# A nanobody against a bacterial STAS domain-containing protein

Target, a STAS domain-containing protein: MWIENLTDKSFVIYIAVSREPEMRRELEIINEIVYGRDDCNVIINLANIEMLTSSSITKLVMLHNSLDKNGRSLILCRVGLPTKGIFATAGLTSLFNFVNDVSDALATIQYSGNVESIAENALKRS

Starting nanobody (both chains numbered sequentially, without an antibody scheme): QVQLQESGGGLVQAGGSLRLSCAASERTDNLYDTGWFRQAPGREREFLAQILWSDGSTYYAESVKDRTTISRDNAKNTVYLEMNNLNADDTGIYFCAALIIRYGERITAHTYWGQGTQVTVSS

This is the structural model for those sequences.
Amino acid sequence: MWIENLTDKSFVIYIAVSREPEMRRELEIINEIVYGRDDCNVIINLANIEMLTSSSITKLVMLHNSLDKNGRSLILCRVGLPTKGIFATAGLTSLFNFVNDVSDALATIQYSGNVESIAENALKRS
Amino acid sequence: QVQLQESGGGLVQAGGSLRLSCAASERTDNLYDTGWFRQAPGREREFLAQILWSDGSTYYAESVKDRTTISRDNAKNTVYLEMNNLNADDTGIYFCAALIIRYGERITAHTYWGQGTQVTVSS
Repeated sequence: MWIENLTDKSFVIYIAVSREPEMRRELEIINEIVYGRDDCNVIINLANIEMLTSSSITKLVMLHNSLDKNGRSLILCRVGLPTKGIFATAGLTSLFNFVNDVSDALATIQYSGNVESIAENALKRS
Repeated sequence: QVQLQESGGGLVQAGGSLRLSCAASERTDNLYDTGWFRQAPGREREFLAQILWSDGSTYYAESVKDRTTISRDNAKNTVYLEMNNLNADDTGIYFCAALIIRYGERITAHTYWGQGTQVTVSS
């Protein structure tokens, strides 16, 4: 996995190895990092993933639940049609937020941050 | 702390080849994987290749795997990217990256990025 910090509260993770057990281990490490950092949203770029196992899906579900519990987002991008079909077969399409690319993911996160900022400013009264 | 210096970029003719180098400035007792990425103007950063520290295993993006080779020279602490049969779509900034995973009480991972080297493919 490869990590790029794009903003103060978001980062992109590129997963380039779709082979097990490597992919599952990388997803475990992501879960550990996110557990220790509760202030960031996560974008996972799956452009290089052509196969997805049930063990890796389980780790993605765990990651979603961990982020959601802290009010943060997991966004999946560049998910090919065969891979998206795997999510659909598992009944998990509505659990995850699928976008086309990193730019769309960042736009989604920025919108959520602007709504939070507006609410915070509305609460600032003497 | 890892500092990375890419070199070997520049102007290349279509159908030609490139060879990029990534030299690490500090290393004696750090273990890390190395990868190559590129970014064309107006596009997102794209994975190209990686080489694992542990056994030298290599992995490639499907779109480039038939014309791309990643290799390393441990004596020089340098990783290379070779790409053949270049076309205009290969124009962009090429970055090397180093991934360090530390196993302690908590697992940590950090990716160090180089500054990038420009590759321009002309017809």

All structures and outcomes here are model predictions rather than experimental results.

## CDR3 and the target's N-terminus

T111→L on the binder sends predicted binding sharply down from the parent, the best design so far. In the parent, this CDR3 threonine lies against target I3 and hydrogen-bonds to its backbone. Leucine has no hydroxyl to offer, which may be why the mutant cannot be placed reliably.

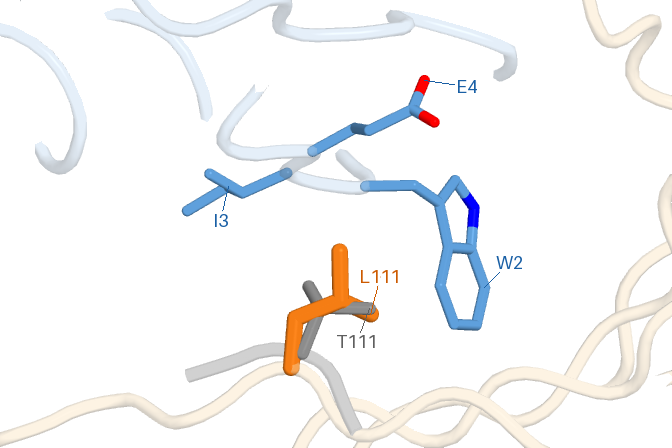
T111→L near target W2, I3 and E4, overlaid on the parent's pose, with the old side chain gray, the new one orange and target residues blue. In every panel, a dashed line is a polar contact in that particular model; a bond that most other predictions lack is treated as absent in the text.

The L99→I, I101→V, T111→M mutant is predicted to bind far more weakly than the parent. These CDR3 positions originally meet target M1 and W2, I29, and I3, respectively. All the replacements are nonpolar, yet no dependable binding mode emerges, and their effects cannot be separated.

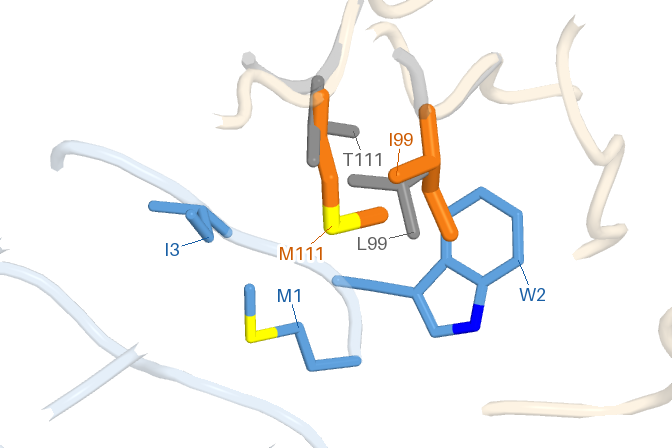
L99→I and T111→M near target M1, W2 and I3, overlaid on the parent's pose.

With T34→I, G35→Y and L99→K, the modelled interaction is severely undermined. The parent's CDR1 residues T34 and G35 only graze target W2, while L99 rests against M1 and W2. The mutant's placement is uncertain, and either added bulk or a charge in this nonpolar patch could be responsible.

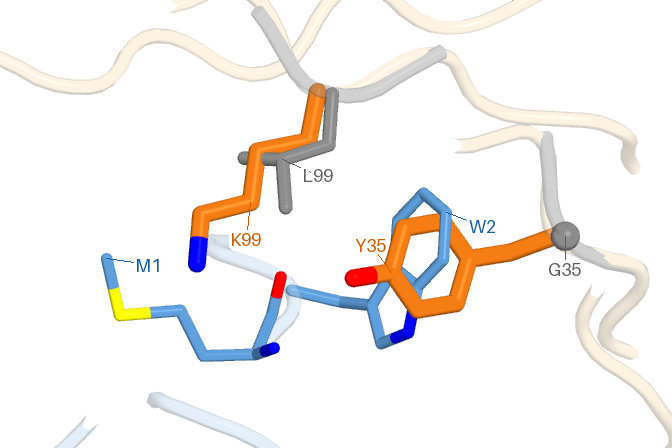
L99→K and G35→Y near target M1 and W2, overlaid on the parent's pose.

The computed outcome of I101→P is a large loss of engagement. Binder I101 lies against I29 on a target helix, and the mutant has no clear docked position. Proline shortens the hydrophobic reach and constrains the backbone, either of which might disturb CDR3.

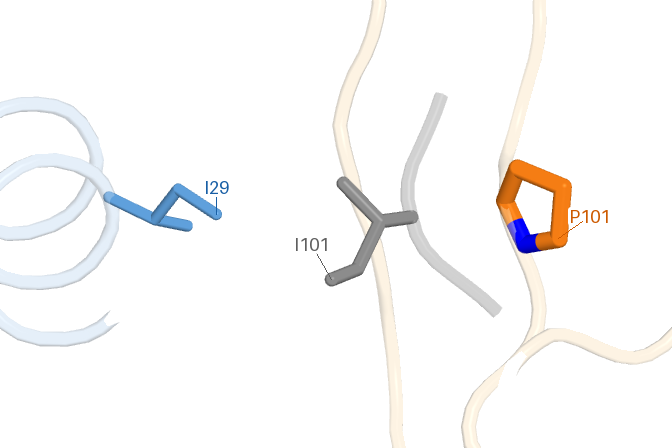
I101→P near target I29, overlaid on the parent's pose.

A109→V, also in CDR3, takes predicted binding far below the parent's. The alanine only brushes target M1, I3 and I33, so its contacts explain little. The mutant cannot be docked with confidence, perhaps because a branched side chain lacks room here.

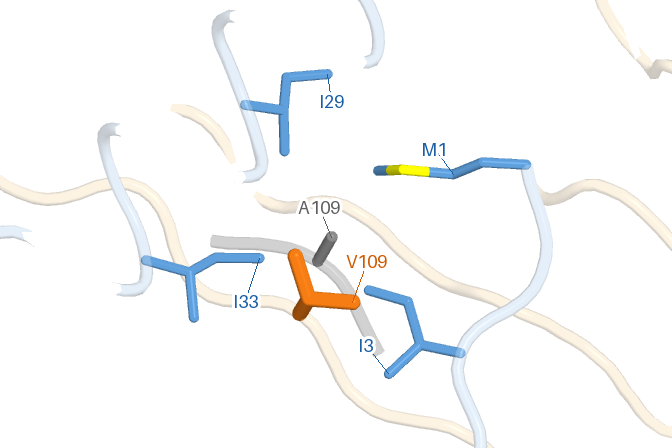
A109→V near target M1, I3, I29 and I33.

## Around target W2 and the A16–R19 loop

The G35→Y, Y59→I, A97→Q mutant is expected to be a much weaker binder than the parent. Binder G35 and A97 are small residues beside target W2, and Y59 in CDR2 covers target V17 and R19. Crowding of W2 is a plausible but untested reason why no trustworthy complex emerges.

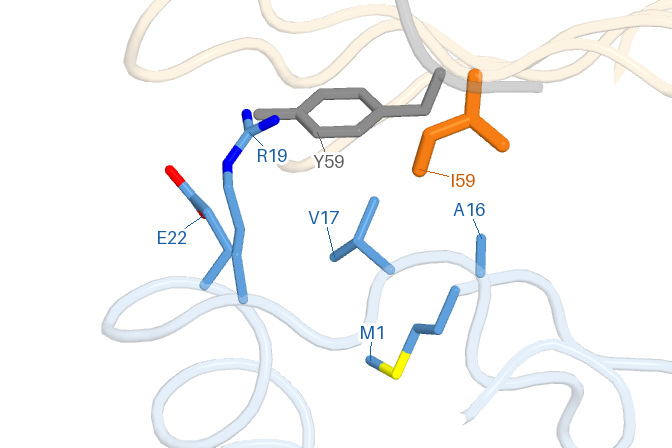
Y59→I near target A16, V17 and R19.

With T111→I, the predicted interaction is badly weakened. Isoleucine keeps threonine's branched shape but cannot make a side-chain hydrogen bond to the backbone of target I3. As with leucine, the placement is unreliable, suggesting that a larger, purely hydrophobic residue does not suit this strand.

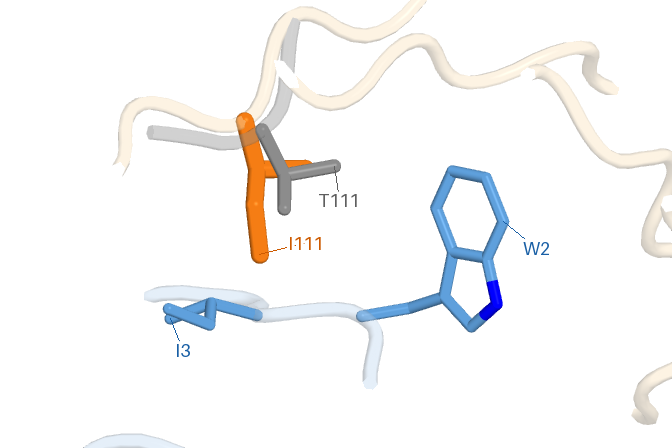
T111→I near target W2 and I3, overlaid on the parent's pose.

For Q50→W, the modelled result is a steep loss. This CDR2 glutamine both lies against target W2 and hydrogen-bonds to it. A bulky indole probably cannot reproduce that arrangement, and the mutant settles into no convincing pose.

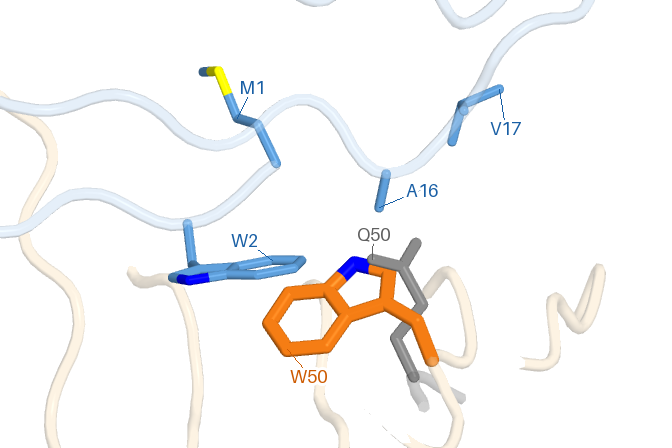
Q50→W near target M1, W2, A16 and V17.

Y59→L on the binder raises predicted binding over the parent. Tyrosine contacts target V17 and R19, whereas leucine contacts A16 and V17, a nonpolar pair that plausibly suits it. Binder I107 also gains contact with target I33. This mutant becomes the parent.

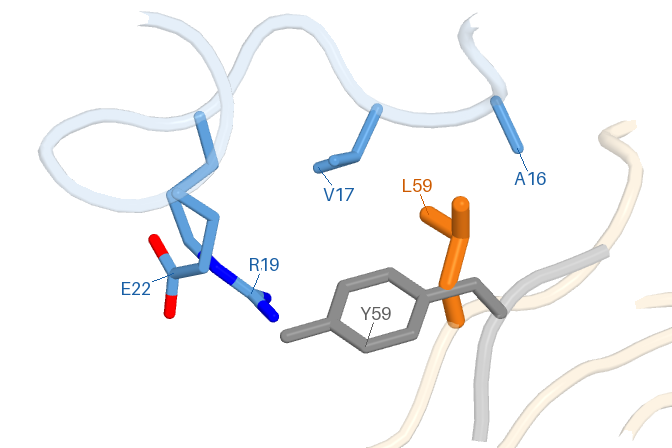
Y59→L near target A16, V17, R19 and E22.

Set against this parent, the L99→I mutant is predicted to bind far more weakly. Leucine here touches target M1 and I3, and isoleucine touches M1 and W2. Elsewhere, binder Y32 loses its packing against target E26 and I29, and binder D33 loses a hydrogen bond to the M1 backbone. Moving the side-chain branch thus appears to unsettle neighbouring CDR1.

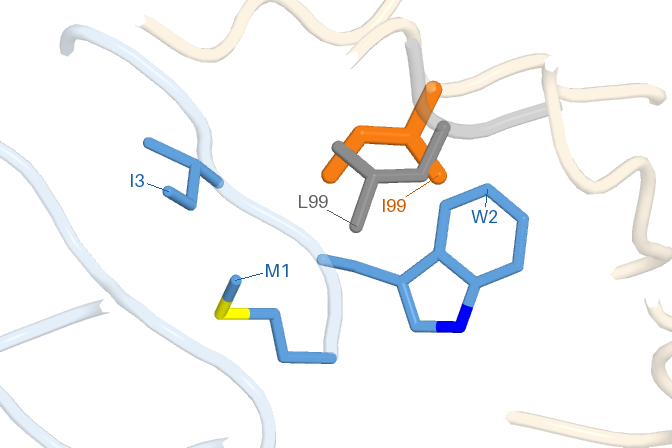
L99→I near target M1, W2 and I3.

## The E22–I33 helix and the interface rim

With Y32→H, the computed interaction is greatly undermined. This CDR1 tyrosine hydrogen-bonds to target E26 and lies across E26 and I29. Histidine keeps only the I29 contact, probably because it is too short to reach the carboxylate. Binder I107 also parts from target I33.

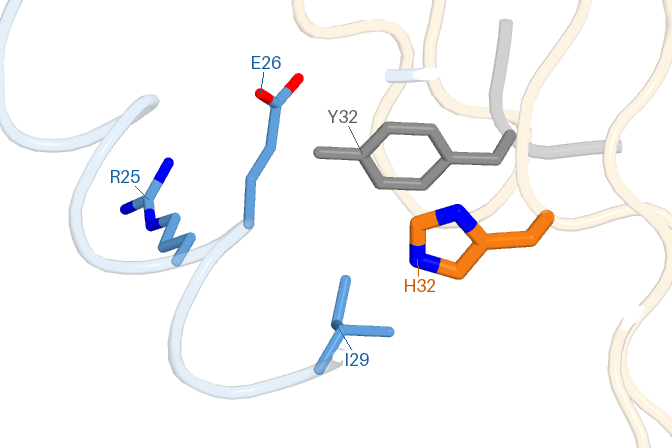
Y32→H near target R25, E26 and I29.

The predicted outcome of L59→F, R106→Y and T111→H is a heavy loss. In the parent, L59 meets target A16 and V17, and T111 meets W2 and the I3 backbone. R106 in CDR3 hydrogen-bonds to the backbone of target G36, though close to the like-charged R37. The mutant's position is unresolved, and no single new ring can be blamed.

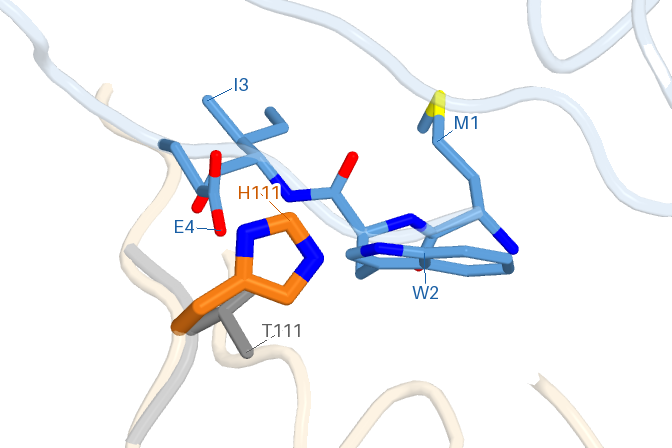
T111→H near target M1, W2, I3 and E4, overlaid on the parent's pose.

L52→Y in CDR2 moves predicted binding up. Leucine hardly reaches target E22, while tyrosine lies along it and hydrogen-bonds to E26. A long aromatic side chain with a polar tip seems well matched to this acidic helix face. Binder T58 also gains a backbone hydrogen bond to target R19, and L59 now contacts R19. This mutant is the new parent.

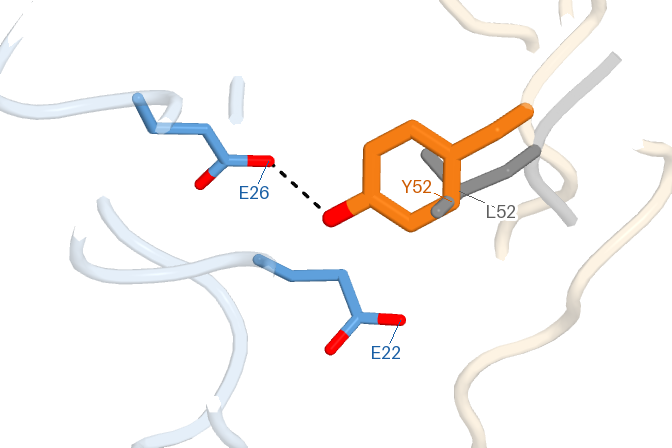
L52→Y near target E22 and E26.

The D55→E, R106→M, T111→D mutant is modelled as a weaker binder than the parent. In CDR2, D55 has no steady partner, whereas glutamate forms a salt bridge with target R25 but approaches the like-charged E22. Position 106 only skims target G36 and R37 with either residue. D111 keeps the W2 contact and the hydrogen bond to the I3 backbone but loses packing against I3. Repulsion or lost packing may contribute, though neither is isolated.

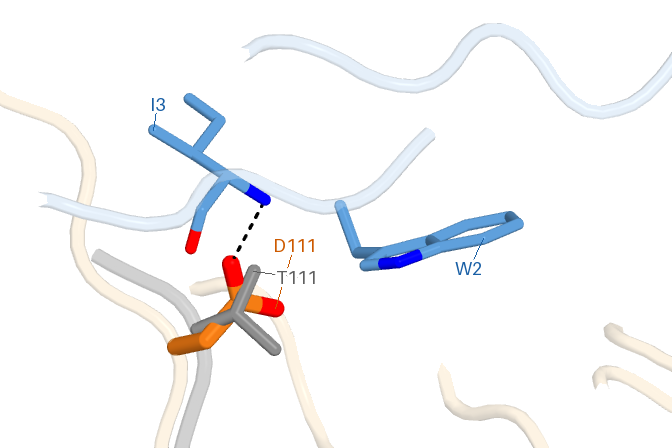
T111→D near target W2 and I3.

## CDR1 and CDR2 at the N-terminus and loop

With D33→A, T34→M and L59→Y, the predicted interaction is reinforced. Binder D33 hydrogen-bonds to the backbone of target M1 but sits near the acidic E26; alanine gives up that bond, removes the charge and nestles against W2. M34 makes slight contact with W2, where threonine had no steady partner. The restored Y59 keeps leucine's contacts with target V17 and R19, adds A16 and hydrogen-bonds to S18.

Framework residues F37 and F47 gain contact with target Y14, while binder E44 comes near the like-charged target D101. Contacts from binder F47 to W2, Q50 to the M1 backbone and L99 to I3 are lost. Relief of repulsion may help, but no substitution can be credited alone, and leucine outperformed tyrosine at 59 in an earlier background. All three are carried forward.

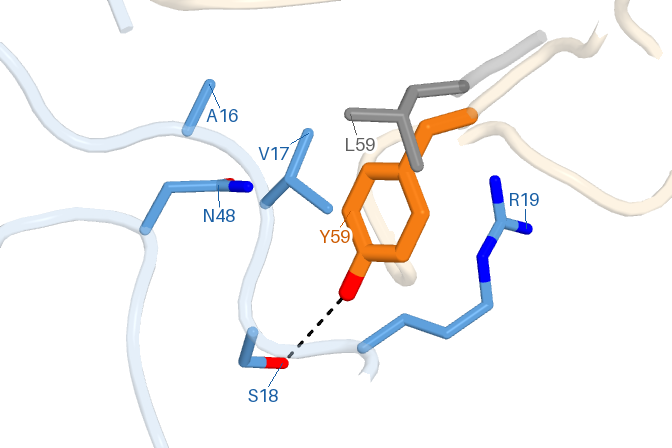
L59→Y near target A16, V17, S18, R19 and N48.

For T58→I in CDR2, the predicted outcome is essentially no change. Both residues hydrogen-bond to target R19 through their backbone, which probably explains why the side chain matters little. Binder Y52 gains a contact with target V17, but the parent is retained.

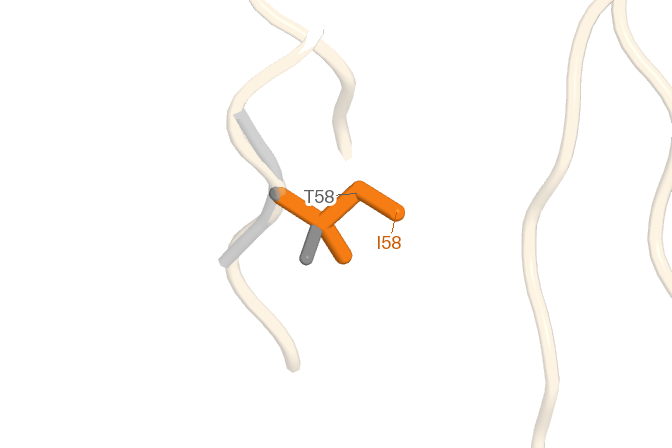
T58→I, with no target residue close enough to be drawn.

## The complex as a whole

The best design carries D33→A, T34→M and L52→Y, with position 59 back to its original tyrosine. It is predicted to bind far better than the starting nanobody, and its interface is modelled with confidence.

Final nanobody: QVQLQESGGGLVQAGGSLRLSCAASERTDNLYAMGWFRQAPGREREFLAQIYWSDGSTYYAESVKDRTTISRDNAKNTVYLEMNNLNADDTGIYFCAALIIRYGERITAHTYWGQGTQVTVSS

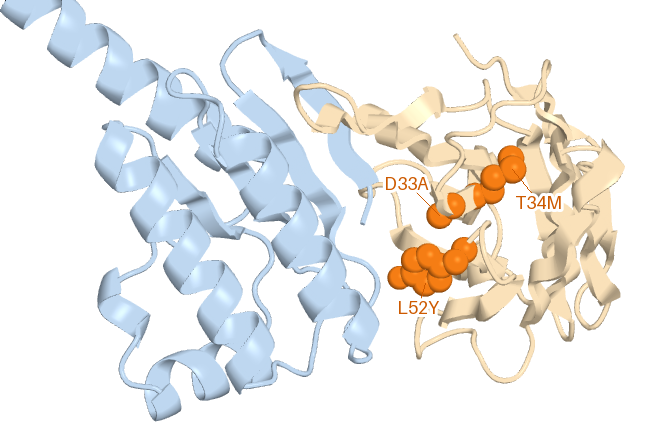
The final complex, with the target pale blue, the binder pale orange and side chains that differ from the start as orange spheres.

## What the target wants from a binder

At the target's N-terminus, the predictions favor a close fit around W2, supplied by small A33 and A97, aromatic F37, hydrogen-bonding Q50 and leucine at 99. Binder T111 suits the neighbouring I3 backbone with its small polar side chain, while framework W113 engages target E4.

Along the helix, they favor tyrosines at binder positions 32 and 52, both hydrogen-bonding to target E26, with hydrophobic I101 and I107 against target I29 and I33. The A16–R19 loop accepts leucine or tyrosine at 59, depending on context, and isoleucine serves as well as threonine at 58. In the framework, F47 covers target Y14, A16 and N48, and E44 forms a salt bridge with target R78.

The predictions disfavor leucine or isoleucine at 111, tryptophan at 50, proline at 101 and histidine at 32. Even the modest changes L99→I and A109→V carry large predicted costs. More tentatively, since the evidence comes from combined substitutions, it seems best to avoid bulk at 35 and 97 and acidic side chains facing target E22 and E26.